# An antibody Fv against a Bacillus cereus group protein

A phenylalanine in a loop, just ahead of a strand of serines and aliphatic residues, marks this site on a group-specific protein from the Bacillus cereus group. All structures and binding outcomes here come from computation, and none is measured.

Target sequence: MYQLEYRLRDETPIYHFKQMEIGQIFAHRTTNHHILDGKTYTSISVAVEDDLFVIYVDPSYTSLPNEIYTYKTPHVELHLESPFSSILIDTIDCVNFTNLQMYMGTDYFNWKEKTYTVKDSVVDVGRGVYMLIIDETM

Starting Fv: VH: QVQLKESGPGLVQPSQTLSLTCTVSGFSLTDDVLNWVRQATGRGLEWMGGVAGSGSTAYNSALKSRLTITRDTSKSQVFLKMHSLQSEDTATYYCARGQKVGGLIRNFLLAWGQGTTVTVSS VL: DIQMTQSPASLSASLGETVTIECRASEDVTYDLAWYQQKPGKSPQLLIYNTYNLYTGVPSRFSGSGSGTQYSLKINSLQSEDVASYFCQHYFGEPLTFGGGTKLELK

Co-folded model of the target and the binder:
């Protein structure tokens, strides 16, 4: 188990997690947008300080809190990009967070005989849900 | 603080063109989806259309032939124009904000304006 | 277009009762379903989004459930301030469509 801290540009810590698996930490460190305590943050950069992993973020929008847990194992939601509405088209049931972070950190992937381009990524910490915003390539 | 306010004429005549303005504050039109919804007295809600943060528009197919939605992002305003008004277009017209997180767009209507009532009568 | 069928159209209940309002979509909307409350003379207000999630400030006596094409809004321990019309709405693509509404009144 490892530690992860979210910080603003001025070094102000905003969240600190004392026990995370290394795969989960890397999934967070490669995710573009983070929903924490009803607020949305956009990733700037990442750092390692001794035994502490750090993600630097800027505030973005206030997001709505997640009040319902819906997954028992690590999952990635696949949301098809649209100018007016994103559509949840599938989920990936991951064996563990090491497997999950492979999806969160890639630009392209194959799923059910289709190739997808990753356009953006979001983690909803309250729901424990990892999301990819994708477009079909080919 | 998110705020939306509709403005426009209260009374219009049949066959005329309706022009409404939604003025917003507390969020950017380039970041979120803005929708128009109407409600005839004592009746249900009808989505008319909207404009995404990208500037792309979408319209209810029943209204598409006479409806145009535009915006001025520098003034934080969205406009609705609807031609060939008839008595069944009498309704309260609302603008409402959808939600976006990065590239994730979930177009449920988290904030609504107070509405503006438009009566179409001869 | 996805059609939303809401039932009942009207409902009378006593204070403290539990009421349930149903919403059926003509197609699978994959949890992309919201509920709105509209008090007389007011604009609609968001109650629930993503089927289950309470909007900020909404009392915990409201709850949402469902999946696929079948969704429900439940109000536990009905209060006098719950007298309103209730609407479901999907946002699984466009156009957005609403249910016909349920008018809730006290007995």
């Amino acid at each position: 188990m490892y530690q992860l801290e979210y910080r603003l540009r001025d070094e102000t810590p905003i969240y600190h997690f004392k026990q995370m698996e290394i795969g989960q930490i890397f999934a967070h460190r490669t995710t573009n947008h983070h929903i924490l305590d009803g607020k949305t943050y956009t990733s700037i950069s990442v750092a390692v300080e001794d035994d502490l992993f750090v993600i630097y973020v800027d505030p973005s929008y206030t997001s709505l809190p997640n009040e319902i847990y819906t997954y028992k194992t690590p999952h990635v939601e696949l949301h098809l990009e649209s100018p007016f509405s994103s559509i949840l088209i599938d989920t990936i049931d991951c064996v563990n967070f090491t497997n999950l972070q492979m999806y969160m950190g890639t630009d392209y992937f194959n799923w059910k005989e289709k190739t997808y381009t990753v356009k953006d990524s979001v983690v909803d910490v309250g729901r424990g849900v990892y999301m990819l915003i994708i477009d079909e390539t080919m | 603080q998110v705020q939306l306010k509709e403005s426009g004429p209260g009374l219009v005549q049949p066959s005329q063109t309706l022009s409404l303005t939604c003025t917003v504050s507390g969020f950017s039109l380039t970041d979120d989806v803005l929708n128009w919804v109407r409600q005839a007295t004592g009746r249900g809600l009808e989505w008319m259309g909207g404009v995404a943060g990208s500037g792309s528009t979408a319209y209810n197919s029943a209204l598409k032939s006479r409806l145009t939605i535009t915006r001025d992002t520098s003034k934080s305003q969205v406009f609705l124009k609807m031609h060939s008004l008839q008595s069944e277009d009498t309704a309260t017209y609302y603008c409402a904000r959808g939600q976006k997180v990065g590239g994730l767009i979930r177009n449920f209507l988290l904030a609504w304006g107070q509405g503006t009532t438009v009566t179409v009568s001869s | 277009d996805i059609q939303m069928t809401q039932s009942p159209a009207s409902l009378s209940a006593s204070l403290g009762e539990t009421v349930t309002i149903e919403c059926r979509a003509s197609e699978d909307v994959t949890y992309d379903l919201a509920w709105y409350q509209q008090k007389p003379g007011k604009s609609p207000q968001l109650l629930i989004y993503n089927t289950y999630n309470l909007y900020t400030g909404v009392p915990s006596r409201f709850s949402g459930s469902g999946s696929g094409t079948q969704y429900s809004l439940k109000i536990n321990s009905l209060q006098s301030e719950d007298v309103a019309s209730y609407f479901c709405q999907h946002y699984f693509g466009e156009p957005l469509t609403f249910g016909g509404g349920t008018k809730l009144e006290l007995k």

Numbering is sequential along each chain. Binder residues are labelled heavy or light, and all others belong to the target. Each candidate is built on the baseline, the best design so far.

At the start, heavy CDR-H3 reaches from Ile35 and Val122 to Ser86, several heavy residues surround Phe84, and the light chain meets Leu64, Ile87 and Leu88.

## 1. Light Y49I/Y52K

This variant's predicted engagement with the target intensifies. Light Tyr49, in the framework, packs on Leu64 and hydrogen-bonds to the Pro65 backbone; light Ile49 rests against Glu67 instead. Light Lys52 gives up a faint touch on Ile68. Light Thr56 gains a bond to the Asn66 backbone, suggesting that CDR-L2 settles differently along this loop. Both substitutions enter the baseline, with their separate effects unknown.

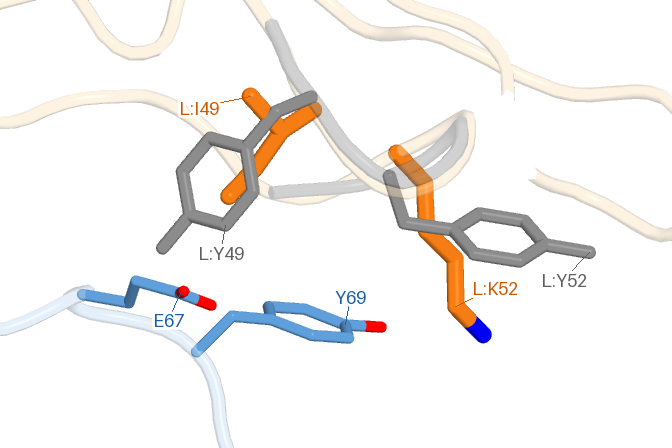
Light Y49I/Y52K near target Glu67 and Tyr69, with the old binder laid onto the new pose (old side chains gray, new orange, target blue). Here and below, any dashes link polar atoms that lie close in one sampled model; a bond that most other predictions lack is treated as absent in the text.

## 2. Heavy T57F, light T30D

Against the target, this variant is predicted to perform worse than the baseline. Heavy Phe57, in CDR-H2, only grazes Phe84, where threonine has no steady contact. Light Thr30 packs on Leu88 and Ile89, whereas light Asp30 merely brushes Leu88. A carboxylate plausibly suits this hydrophobic patch poorly.

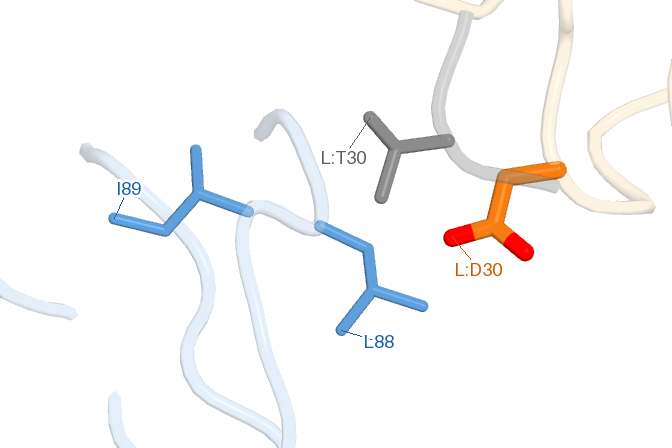
Light T30D beside target Leu88 and Ile89.

## 3. Heavy K100N, light E94W

As modelled, this variant may well bind less tightly than the baseline. Heavy Asn100 loses the lysine's slight contact with Tyr61. Light Trp94, in CDR-L3, packs on Phe84 as the glutamate does, so the larger ring finds no new partner. The contacts leave the decline unexplained.

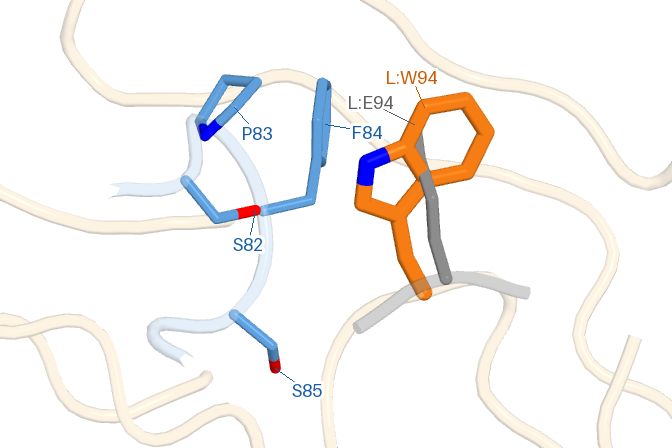
Light E94W with target Ser82, Pro83, Phe84 and Ser85.

## 4. Heavy G26Y/G103F/I105Y

Predicted engagement fades with this variant. Heavy Tyr26 has no steady contact, while heavy Phe103 adds packing on Glu81, Asp120 and Ile133. Heavy Tyr105 loses the isoleucine's contact with Pro83 and its backbone-to-backbone bond with Ser86. The added bulk may disturb how CDR-H3 pairs with that strand.

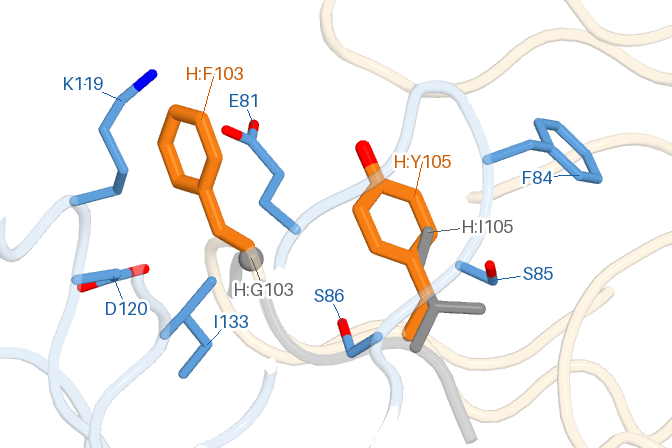
Heavy I105Y/G103F near target Glu81, Phe84, Ser86, Asp120 and Ile133.

## 5. Heavy I105V

This variant performs on par with the baseline in the prediction. Like isoleucine, heavy Val105 packs on Pro83, Phe84 and Ser85 and keeps the backbone bonds to Ser86. Either β-branched side chain seems to suit this strand-like pairing. The baseline keeps isoleucine.

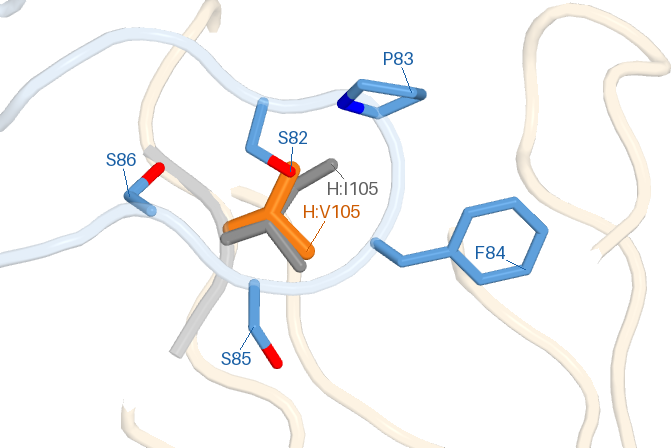
Heavy I105V along target Ser82 through Ser86.

## 6. Heavy V51S/L104Y/N107D

This variant is expected to bind far less tightly than the baseline, and its pose is too uncertain to assign contacts. In the baseline, heavy Val51 and heavy Asn107 skim Phe84, while heavy Leu104 packs on His79, Met131 and Ile133. Tyrosine may overfill that largely hydrophobic space, though the other substitutions could also be responsible.

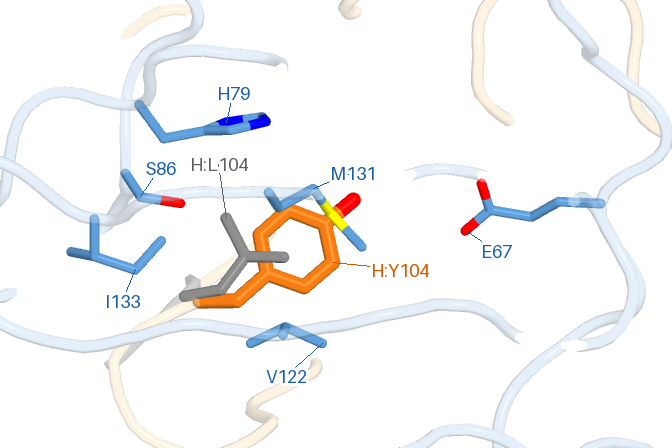
Heavy L104Y with target His79, Val122, Met131 and Ile133.

## 7. Heavy K100R, light Y55D/F92Y

This variant's modelled engagement weakens. Heavy Arg100 touches Tyr61 as faintly as lysine does. Light Tyr92 keeps the phenylalanine's packing on Ile87 and adds a bond to the Leu88 backbone. Light Asp55, however, gives up most of the tyrosine's contact with Pro65, and losing that ring-on-proline packing may be the main cost.

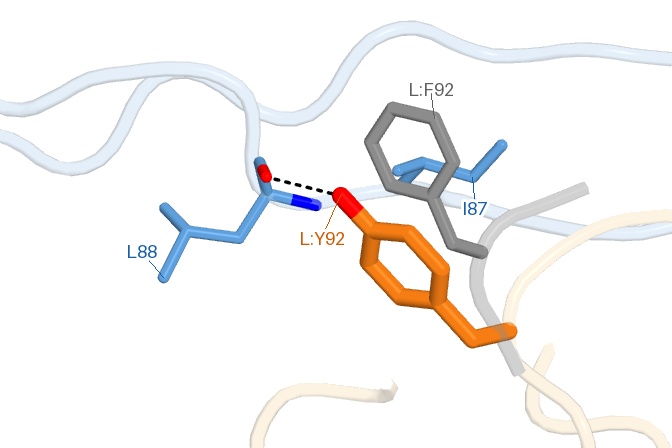
Light F92Y beside target Ile87 and Leu88.

## 8. Heavy S56T/G103E, light I49Y

Predicted performance is level with the baseline. Heavy Thr56 gains packing on Pro83. Heavy Glu103 packs on Asp120 and Ile133 but brings its charge close to Glu81. Light Tyr49 recovers Leu64 and Pro65, while light Thr56 loses its Asn66 bond. Gains and losses may cancel, and nothing is carried forward.

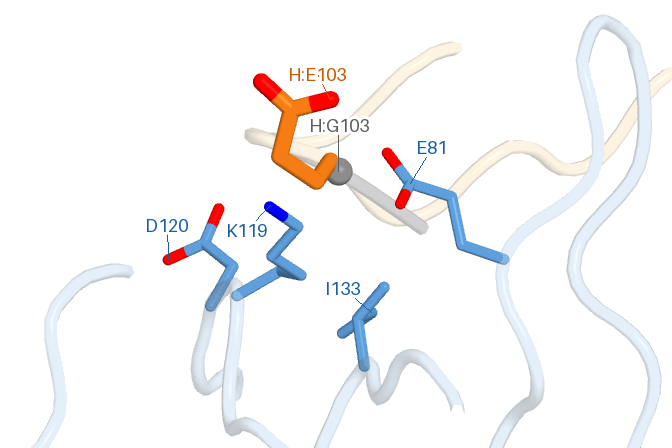
Heavy G103E among target Glu81, Lys119, Asp120 and Ile133.

## 9. Heavy T57L/I105H, light D32Y

By computation, this variant may well bind much more weakly than the baseline. Heavy Leu57 hardly reaches Phe84, and heavy His105 keeps the Ser86 bonds but loses Pro83. Light Tyr32, in CDR-L1, lacks the aspartate's bond to the Leu88 backbone. The pose shifts and heavy Val101 leaves Ile35 and Val122, perhaps because the new rings fit poorly.

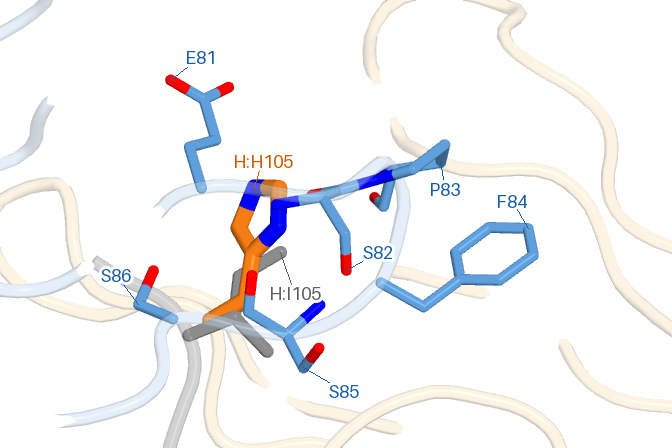
Heavy I105H alongside target Glu81 through Ser86.

## 10. Light D32N

Engagement with the target is predicted to strengthen. Light Asn32 keeps the aspartate's bond to the Leu88 backbone and also packs on that residue. A neutral amide is probably easier than a carboxylate to bury beside leucine. Heavy Asn107 also gains a bond to the Phe84 backbone. This candidate becomes the baseline.

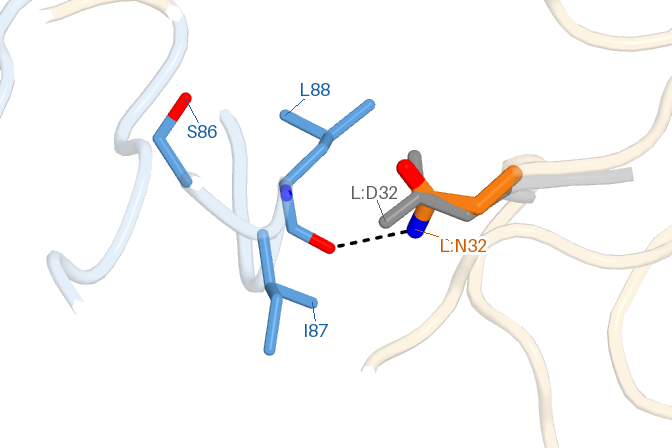
Light D32N next to target Ser86, Ile87 and Leu88.

## 11. Heavy I105V/R106E

The model has this variant performing far worse than the baseline. Heavy Val105 preserves the isoleucine's contacts. Heavy Arg106 forms a salt bridge with Glu67, despite nearby Arg127, whereas heavy Glu106 holds no steady contact. Light Ile49 and light Asn53 also lose Glu67. Since valine alone is neutral in candidate 5, the charge reversal is the likely cause.

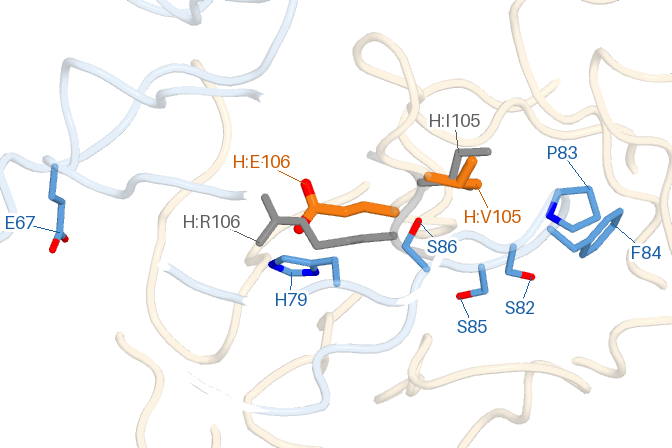
Heavy I105V/R106E with target Glu67, His79, Phe84 and Ser86.

## 12. Light E94D

Taken alone, this substitution is expected to loosen binding relative to the baseline. Light Glu94 packs on Phe84 and hydrogen-bonds to Ser85; light Asp94 keeps only the packing. With the charge unchanged, the shorter reach is the probable explanation.

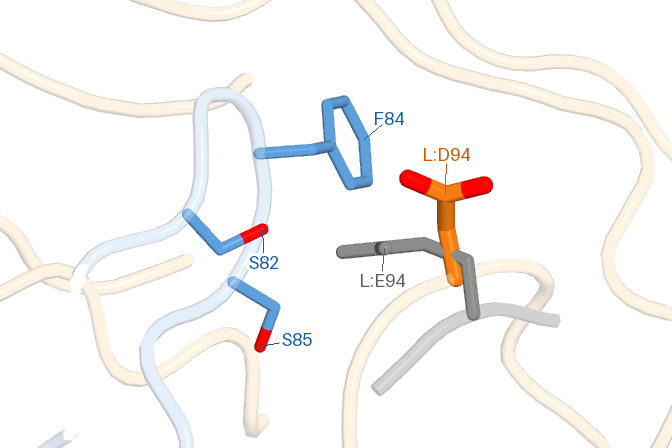
Light E94D near target Ser82, Phe84 and Ser85.

## 13. Heavy V33I/G50K, light F92Y

This variant's computed engagement intensifies. Heavy Gly50 scarcely touches Phe84, but heavy Lys50 packs on it and bonds to its backbone, a natural use of a long chain with a donor tip. Heavy Ile33, Trp47 and Ala52 lose packing there, and light Tyr92 stays on Ile87. The lysine may drive the gain, but no candidate isolates it. All three substitutions are kept.

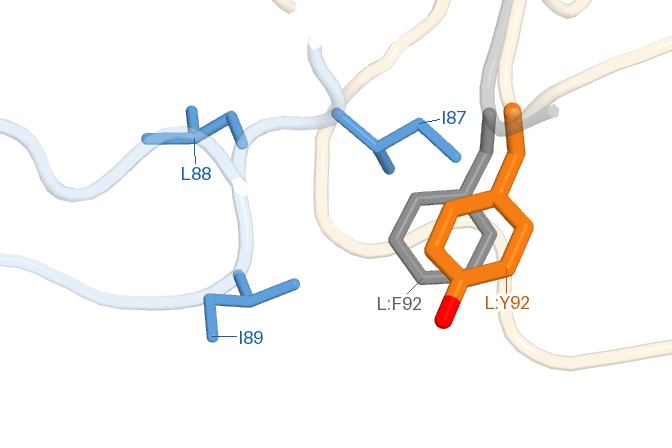
Light F92Y with target Ile87, Leu88 and Ile89.

## 14. Heavy G102R

This variant is predicted to fare far worse than the baseline and yields no reliable pose. Heavy Gly102, in CDR-H3, lightly touches His33 and Asp120. Arginine may not fit there, or the loop may need a backbone shape that glycine allows.

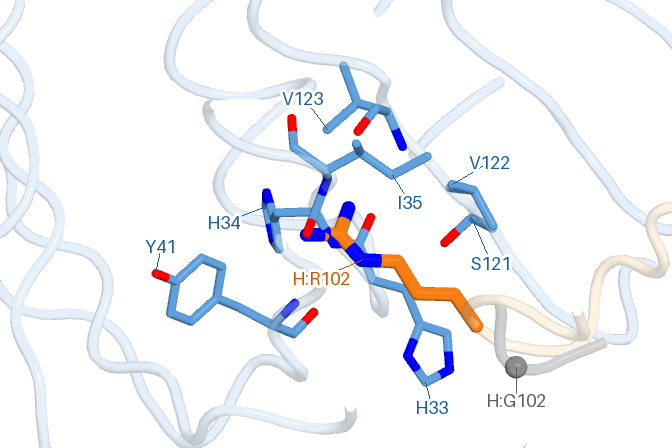
Heavy G102R laid onto the earlier design's pose, near target His33, Ile35 and Val122.

## The resulting design

Candidate 13 is the best overall, carrying heavy V33I/G50K and light D32N/Y49I/Y52K/F92Y. It is predicted to bind far better than the start, with a confidently modelled interface.

Final Fv: VH: QVQLKESGPGLVQPSQTLSLTCTVSGFSLTDDILNWVRQATGRGLEWMGKVAGSGSTAYNSALKSRLTITRDTSKSQVFLKMHSLQSEDTATYYCARGQKVGGLIRNFLLAWGQGTTVTVSS VL: DIQMTQSPASLSASLGETVTIECRASEDVTYNLAWYQQKPGKSPQLLIINTKNLYTGVPSRFSGSGSGTQYSLKINSLQSEDVASYFCQHYYGEPLTFGGGTKLELK

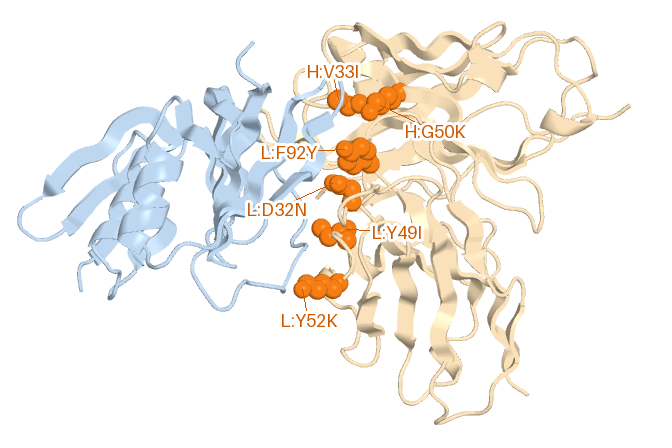
The whole final complex, with the target pale blue, the binder pale orange and side chains that differ from the start as orange spheres.

## What this target wants

The predictions favor a CDR-H3 with aliphatic anchors: heavy Val101 against Ile35 and Val122, heavy Leu104 against His79, Met131 and Ile133, and isoleucine or valine at heavy 105, its backbone paired with Ser86. They also favor glycine at heavy 102 and a positive side chain at heavy 106 facing Glu67.

Around this core, the preferred design offers Phe84 packing and a backbone hydrogen bond from heavy Lys50. It places a neutral amide at light 32 beside Leu88, an aromatic ring at light 92 on Ile87, and glutamate at light 94, while CDR-L2 follows the loop from Pro65 to Tyr69.

The predictions argue against arginine at heavy 102, an acid at heavy 106 and a shortened light 94. More tentatively, since these substitutions come only in combinations, they discourage aspartate at light 30 or 55 and rings at heavy 104, heavy 105 or light 32.